Antibody variants against a Rhizobium phage tail assembly protein

The binder covers a mostly helical surface on its target, a phage tail assembly protein from Rhizobium. Much of this patch is made of small residues (glycine, alanine and threonine), with a phenylalanine among them and acidic side chains on either side. The binder is an antibody Fv with a heavy chain (HC) and a light chain (LC).

Target sequence: MKILVNGEEVELTPSEAAELAASAVVAAPTDYSVPKLTVVQRLTDEEAETVYPAMSAMPAKLRFVWDTASEIRSDSEFFGTLQAFLTGTIGPDRAAEVLQPE

Starting design: VH: EVQLVQSGAEVKKPGSSVKVSCKASGGSFRNSQISWVRQAPGQGLEWMGGIVPIVGMINYAQKFQGRVTITADESTSTAYMELSSLRSEDTAVYYCARSNVYNKDTYFLLDSWGQGTLVTVSS VL: NFMLTQPHSVSESPGKTVTISCTRSSGSIRSNDVYWYQQRPGSAPTTVIYRNDKRPSGVPDRFSGSIDSSSNSASLTISGLKTEDEADYYCQSYDYSLRIYVFGGGTKLTVL

Predicted structure:
Amino acid sequence: MKILVNGEEVELTPSEAAELAASAVVAAPTDYSVPKLTVVQRLTDEEAETVYPAMSAMPAKLRFVWDTASEIRSDSEFFGTLQAFLTGTIGPDRAAEVLQPE
Amino acid sequence: EVQLVQSGAEVKKPGSSVKVSCKASGGSFRNSQISWVRQAPGQGLEWMGGIVPIVGMINYAQKFQGRVTITADESTSTAYMELSSLRSEDTAVYYCARSNVYNKDTYFLLDSWGQGTLVTVSS
Amino acid sequence: NFMLTQPHSVSESPGKTVTISCTRSSGSIRSNDVYWYQQRPGSAPTTVIYRNDKRPSGVPDRFSGSIDSSSNSASLTISGLKTEDEADYYCQSYDYSLRIYVFGGGTKLTVL
């Protein structure tokens, strides 16, 4: 992550970038939950044919979380994991659309 | 910035295996996809496979399916690539490269590269 | 599963403009983002363009990327060529269904 200092770009360390991101989030964050059924319903039939078989690759504990959850909180570790999974299977734009708030 | 440091050069005989390591520092290993890309002398970049540890996904290029094994150890922030049944045409520089899976703009960008590991296969 | 084809080499004089093409064999070039890397001899690649047309911090604005649906290709354009731009250039995309990276064959740019 890079920022401008006196007109020059300066590379941040991962720790510095994470701290800056956390500050920005505090300034204007909005947490939400999305129902699991809504996530599934937002998939097209074609996307579901890709996503559903690929879910077997997830670690067992994460598959258990998916199987038992009724909703997914945007501030949860599982939400980030699900977003990474969907991005890798249906692309970043569709992953964001599928996980958007109601 | 994530930095990737690879294990040193190796000389191998045909029919043997090689295992190259890639240690990440300066960032979250869990947030990474680690890819392995090789480059034979005078040739182009060739993607071999990759691992996304947080979701347990491992994918291989069809050409290497059955000969390559990619693993990761989160406790040491290290990824490994093992290539078996080595032949002389496997002589190449092997790179590891990282992408940030939590950033939609960089998920598929190999934004950090290791220094490369030369593997020479000769009788 | 698609392939990306690049010219083997291009050359141009300092101060001029060069364009390196990256043609997709099947499916639309618009379906999957294109990334561009520069590699100097003995070094690992570095990013010059990501997501079709975006430039990382530190990459000069004389580097630009574009997509053309009619030729089903991506292009890397380097204006105001400098001798330091002499390098190999690779395009890359990603196949979501197979979950694989796809690299072009690479283009050697000579500035002469």

Numbering is sequential along each chain and follows no antibody scheme. Binder residues are marked HC or LC, and unmarked residues belong to the target. Each variant is built on and compared with the current lead, initially the starting design. All structures and outcomes here are computed predictions, untested by experiment.

Problem: Is V to L at HC position 55 likely to hurt the interaction with the target?

Solution: No, it is predicted to help. In CDR-H2, both side chains rest against T81 and F85, while HC M57 loses touch with F85 after the change. The longer leucine probably fills this largely nonpolar spot better. The variant becomes the current lead.

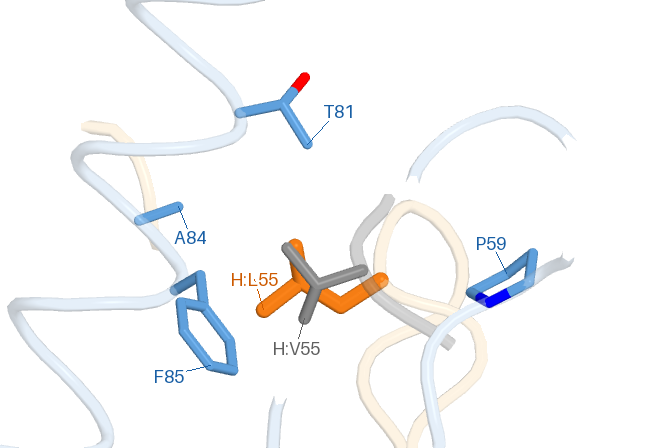
V to L at HC position 55, with the old side chain gray, the new one orange, and target P59, T81, A84 and F85 blue. In every panel, a dashed line is a polar contact in that particular model; the text follows the consensus of the predictions, so the two can differ.

Problem: Will F to T at HC position 108 let the binder engage the target more strongly?

Solution: No, less strongly, by prediction. The CDR-H3 ring lies against T87 and G88, whereas threonine makes no lasting contact. The binder shifts, and HC Y107 loses its hydrogen bond to the A84 backbone. Glycine leaves the helix surface open, which plausibly suits a broad ring. The lead is unchanged.

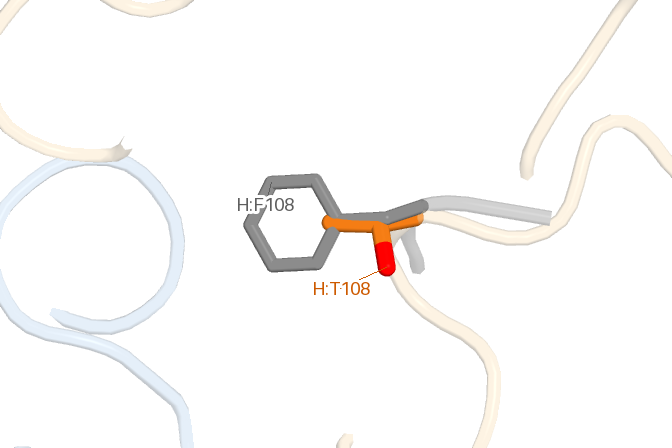
F to T at HC position 108, with the previous binder overlaid on the new pose and no target residue near enough to draw.

Problem: Are R to E at LC position 51 and S to N at LC position 97 bad news for binding?

Solution: Yes, the prediction is bad news. In CDR-L2, LC R51 forms a salt bridge with D93; glutamate loses it and may be repelled by that acid. In CDR-L3, asparagine gives up serine's faint contact with T50. Either change could contribute, and neither is kept.

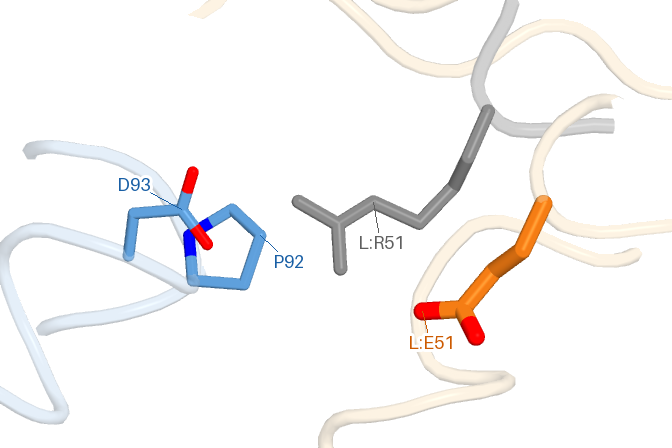
R to E at LC position 51, near target P92 and D93.

Problem: Is R to M at LC position 99 a favourable change for binding the target?

Solution: It is predicted to be neutral, neither favourable nor harmful. This CDR-L3 arginine only grazes A54, while methionine settles against it. The added nonpolar contact brings no evident benefit, so the lead retains arginine.

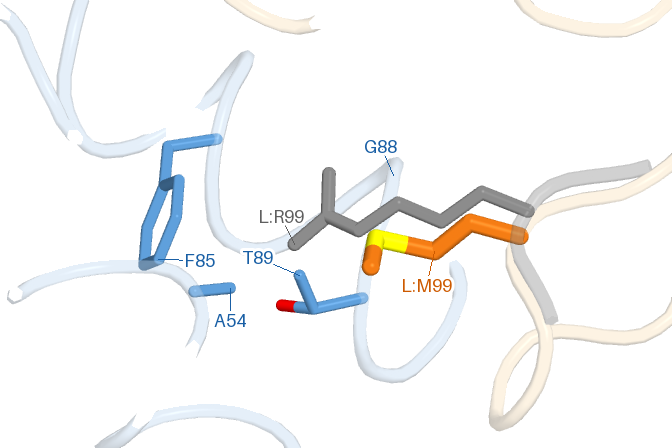
R to M at LC position 99, with target A54, F85, G88 and T89.

Problem: Is the effect of Y to R at HC position 102 on predicted affinity enhancing, neutral or detrimental?

Solution: Enhancing. Both residues lie against G80 from CDR-H3, and HC M57 gains contact with M58. A positive charge may suit the nearby E77, but no salt bridge from this arginine appears, so the contacts leave the gain largely unexplained. The change is carried forward.

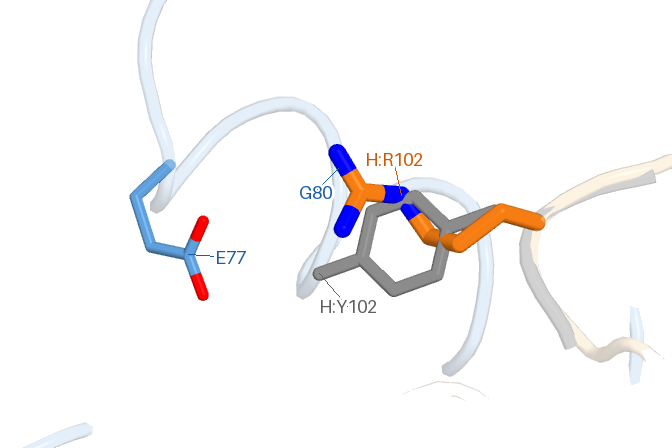
Y to R at HC position 102, near target E77 and G80, with the previous binder overlaid on the new pose.

Problem: Is R to K at LC position 51 likely to hurt the interaction?

Solution: No, the modelled interaction stays about the same. Lysine loses both the contact with P92 and the salt bridge to D93, while HC R102 gains a hydrogen bond to the G80 backbone. The bridge therefore seems dispensable, at least when the positive charge remains. The lead keeps arginine.

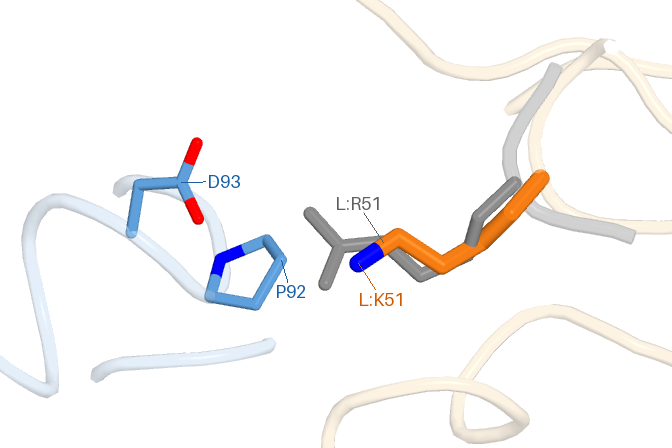
R to K at LC position 51, near target P92 and D93.

Problem: Will Y to F at HC position 107, with R to F at LC position 99, let the binder engage more strongly?

Solution: No, it is expected to engage less strongly. HC F107 still covers A84, T87 and G88, but lacks the hydroxyl that bonds to the A84 backbone. LC R99, which hydrogen-bonds to T89 in the current lead, gives way to a ring against T50 and T89. Losing these polar contacts may matter, though the two effects cannot be separated. Both changes are dropped.

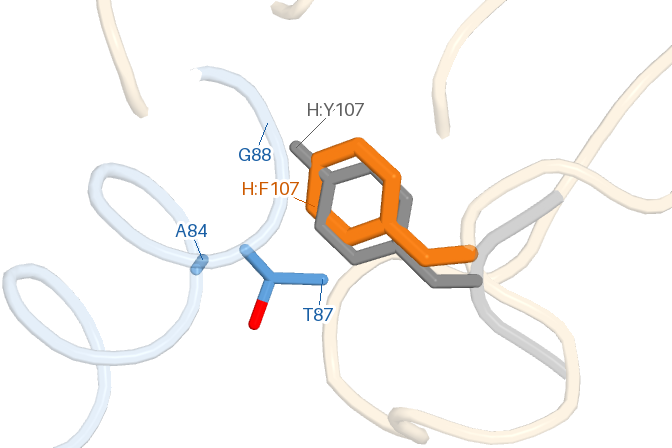
Y to F at HC position 107, with target A84, T87 and G88.

Problem: Are L to V at HC position 55 and F to Y at HC position 108 bad news for binding?

Solution: Yes, very bad news for predicted binding. In the lead, HC L55 meets T81, A84 and F85, and HC F108 meets T87 and G88. The variant cannot be placed reliably on the target, so its contacts are unknown. Valine has already fared worse than leucine, and the extra hydroxyl may add a penalty. The lead stands.

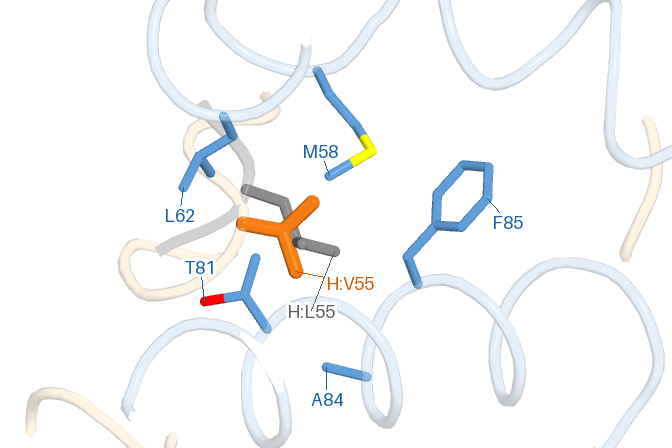
L to V at HC position 55, with target M58, L62, T81, A84 and F85.

Problem: Is F to Q at HC position 108, together with R to I at LC position 51, favourable for binding?

Solution: No, it is predicted to be strongly unfavourable. Neither new side chain holds on to the target, where the old ones reach T87, G88, P92 and D93. The binder moves, and HC Y107 lets go of A84. This resembles the shift with threonine at HC position 108, although the LC change may share the blame. Neither is kept.

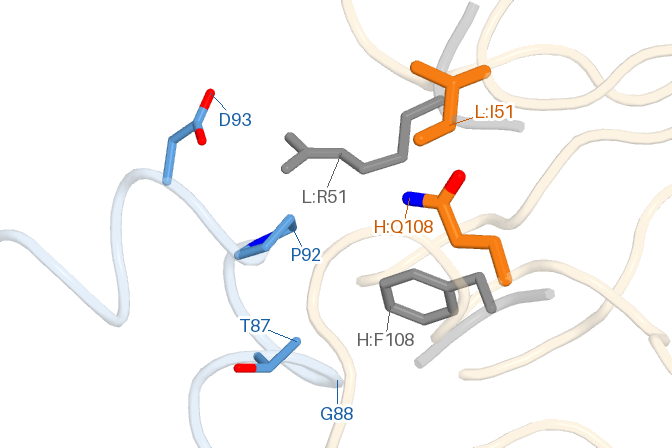
F to Q at HC position 108 and R to I at LC position 51, with target T87, G88, P92 and D93.

Problem: Taken together, are I to L at HC position 54 and K to P at HC position 104 enhancing, neutral or detrimental for predicted affinity?

Solution: Enhancing. Leucine preserves the CDR-H2 contact with T81. Proline replaces lysine's contact with P92 by light touches on Q83, T87 and P92, and may stiffen CDR-H3. Meanwhile HC R102 takes over the E77 salt bridge from HC R30 and bonds to the G80 backbone. Neither change can be credited alone, and both enter the lead.

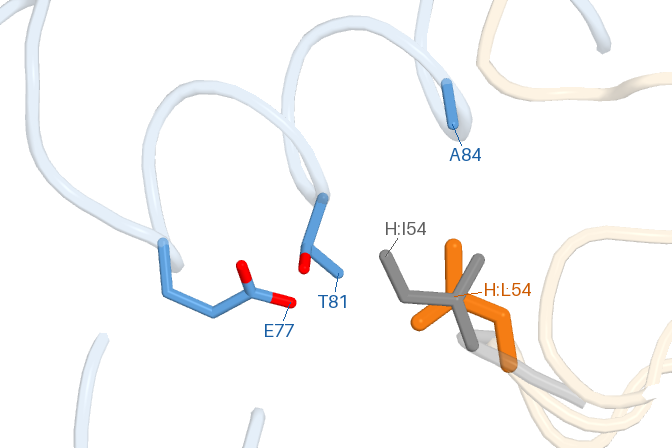
I to L at HC position 54, with target E77, T81 and A84.

Problem: Are R to L at HC position 102 and Y to H at LC position 94 likely to hurt the interaction?

Solution: No, they are predicted to help. Leucine gives up arginine's salt bridge and hydrogen bond and merely brushes G80 and A84. In CDR-L3, histidine loses tyrosine's slight touch on G88. HC Y107 also loses its backbone hydrogen bond, but HC L55 gains contact with A84, and HC P104 with Q83. Closer packing may compensate, though the contacts do not clearly explain the gain. Both changes are carried forward.

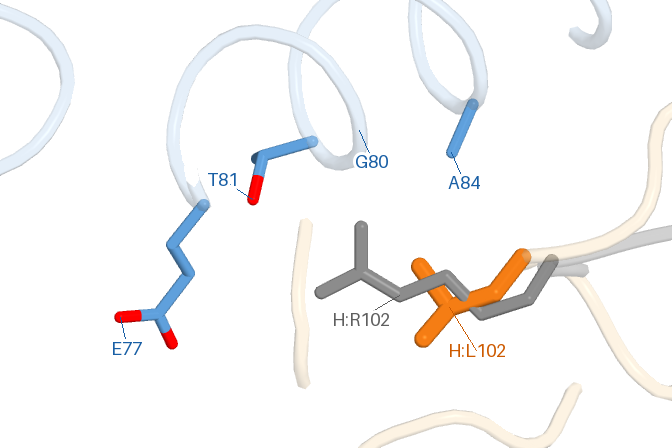
R to L at HC position 102, with target E77, G80, T81 and A84.

Problem: Will L to W at HC position 55 let the binder engage more strongly?

Solution: No, far less strongly, by prediction. Tryptophan keeps leucine's contacts with A84 and F85 and adds M58 and T81, so lost contacts cannot explain the result. The bulky ring may fit awkwardly in a space that suits leucine. The lead is unchanged.

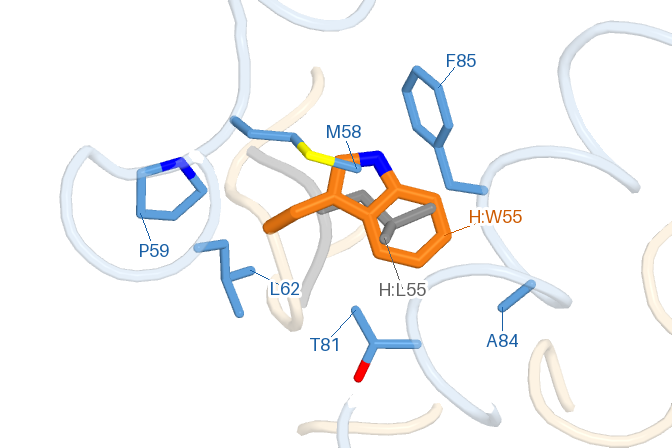
L to W at HC position 55, with target M58, P59, L62, T81, A84 and F85.

Problem: Are L to P at HC position 55 and S to R at LC position 97 bad news for binding?

Solution: Yes, the predicted loss is large. Proline retains F85 and reaches M58 but leaves A84, and its constrained backbone may distort CDR-H2. Arginine only skims T50, against which serine sits in the current lead. Their separate costs are unknown, and both are discarded.

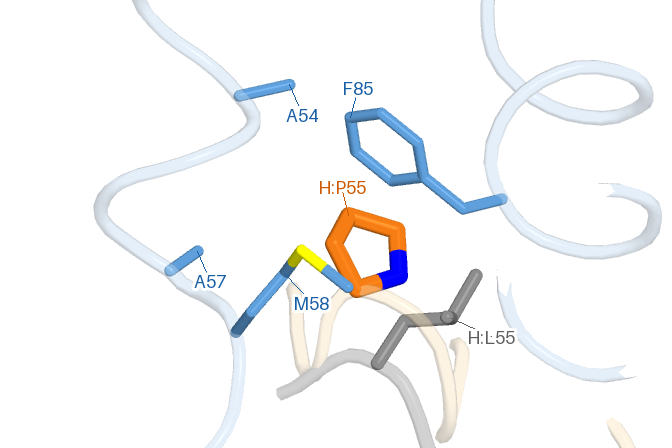
L to P at HC position 55, with target A54, A57, M58 and F85 and the previous binder overlaid on the new pose.

Problem: Is L to W at HC position 55, combined with F to T at HC position 108, favourable for binding?

Solution: No, it is computed to be highly unfavourable. The lead's side chains cover A84, F85, T87 and G88, but the variant yields no trustworthy arrangement to compare. Each change has fared poorly alone, and combining them offers no rescue. The lead stands.

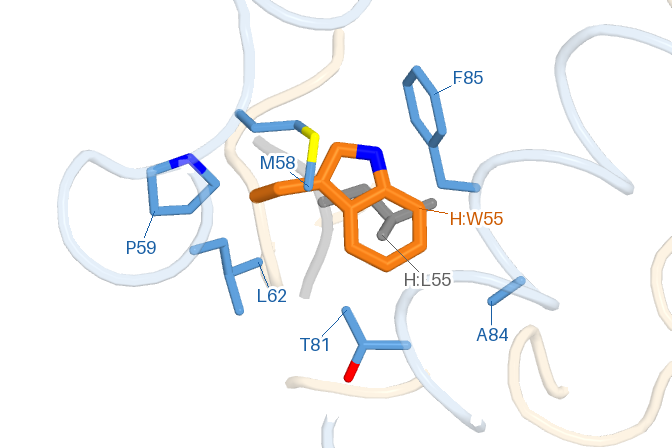
L to W at HC position 55, with the variant overlaid on the earlier pose beside target M58, T81, A84 and F85.

Problem: Taken together, are L to M at HC position 54 and D to Y at LC position 33 enhancing, neutral or detrimental for predicted affinity?

Solution: Detrimental. In CDR-L1, tyrosine removes a negative charge near D93, hydrogen-bonds to that residue and lies against P92, all of which looks attractive. However, LC R51 loses P92, and methionine trades leucine's firm contact with T81 for glancing ones with P59, L62, T81 and A84. These losses may outweigh the gains, but neither change is tested alone. Neither is kept.

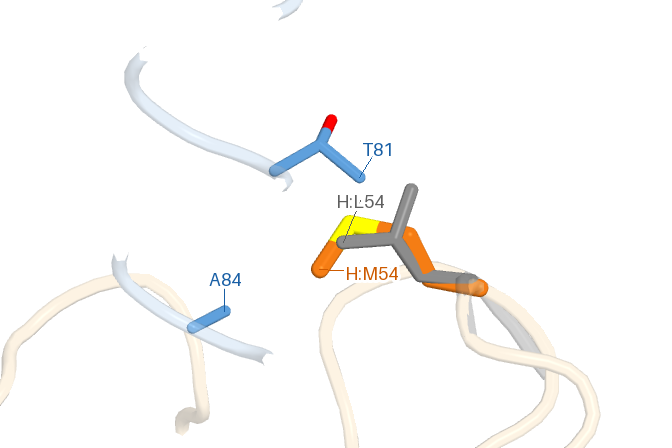
L to M at HC position 54, with target T81 and A84.

The best design overall is the lead formed by R to L at HC position 102 and Y to H at LC position 94. It differs from the start in carrying HC L54, HC L55, HC L102, HC P104 and LC H94. It is predicted to bind far better than the start, with a confidently modelled interface.

Final design: VH: EVQLVQSGAEVKKPGSSVKVSCKASGGSFRNSQISWVRQAPGQGLEWMGGIVPLLGMINYAQKFQGRVTITADESTSTAYMELSSLRSEDTAVYYCARSNVLNPDTYFLLDSWGQGTLVTVSS VL: NFMLTQPHSVSESPGKTVTISCTRSSGSIRSNDVYWYQQRPGSAPTTVIYRNDKRPSGVPDRFSGSIDSSSNSASLTISGLKTEDEADYYCQSHDYSLRIYVFGGGTKLTVL

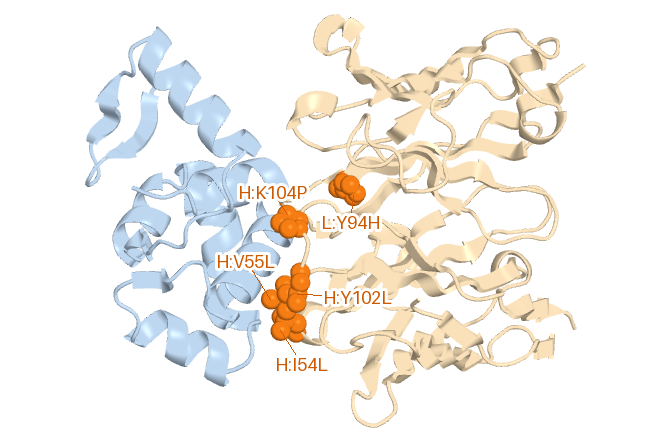
The whole final complex, with the target pale blue, the binder pale orange and side chains that differ from the start as orange spheres.

The predictions favour well-fitted nonpolar side chains along the target helix from T81 to G88. The clearest preferences are leucine at HC position 55, against A84 and F85, and phenylalanine at HC position 108, against T87 and G88. HC Y107, HC L54 and HC P104 extend this surface, although their support comes from paired changes. On the light chain, LC Y96 covers I90 to P92, LC S97 meets T50, and either arginine or lysine serves at LC position 51 near D93.

The predictions argue against valine or tryptophan at HC position 55 and threonine at HC position 108. Paired changes also cast doubt on proline at HC position 55, glutamine or tyrosine at HC position 108, and losing the positive charge at LC position 51. On this surface, a close fit appears to count for more than extra contacts or hydrogen bonds.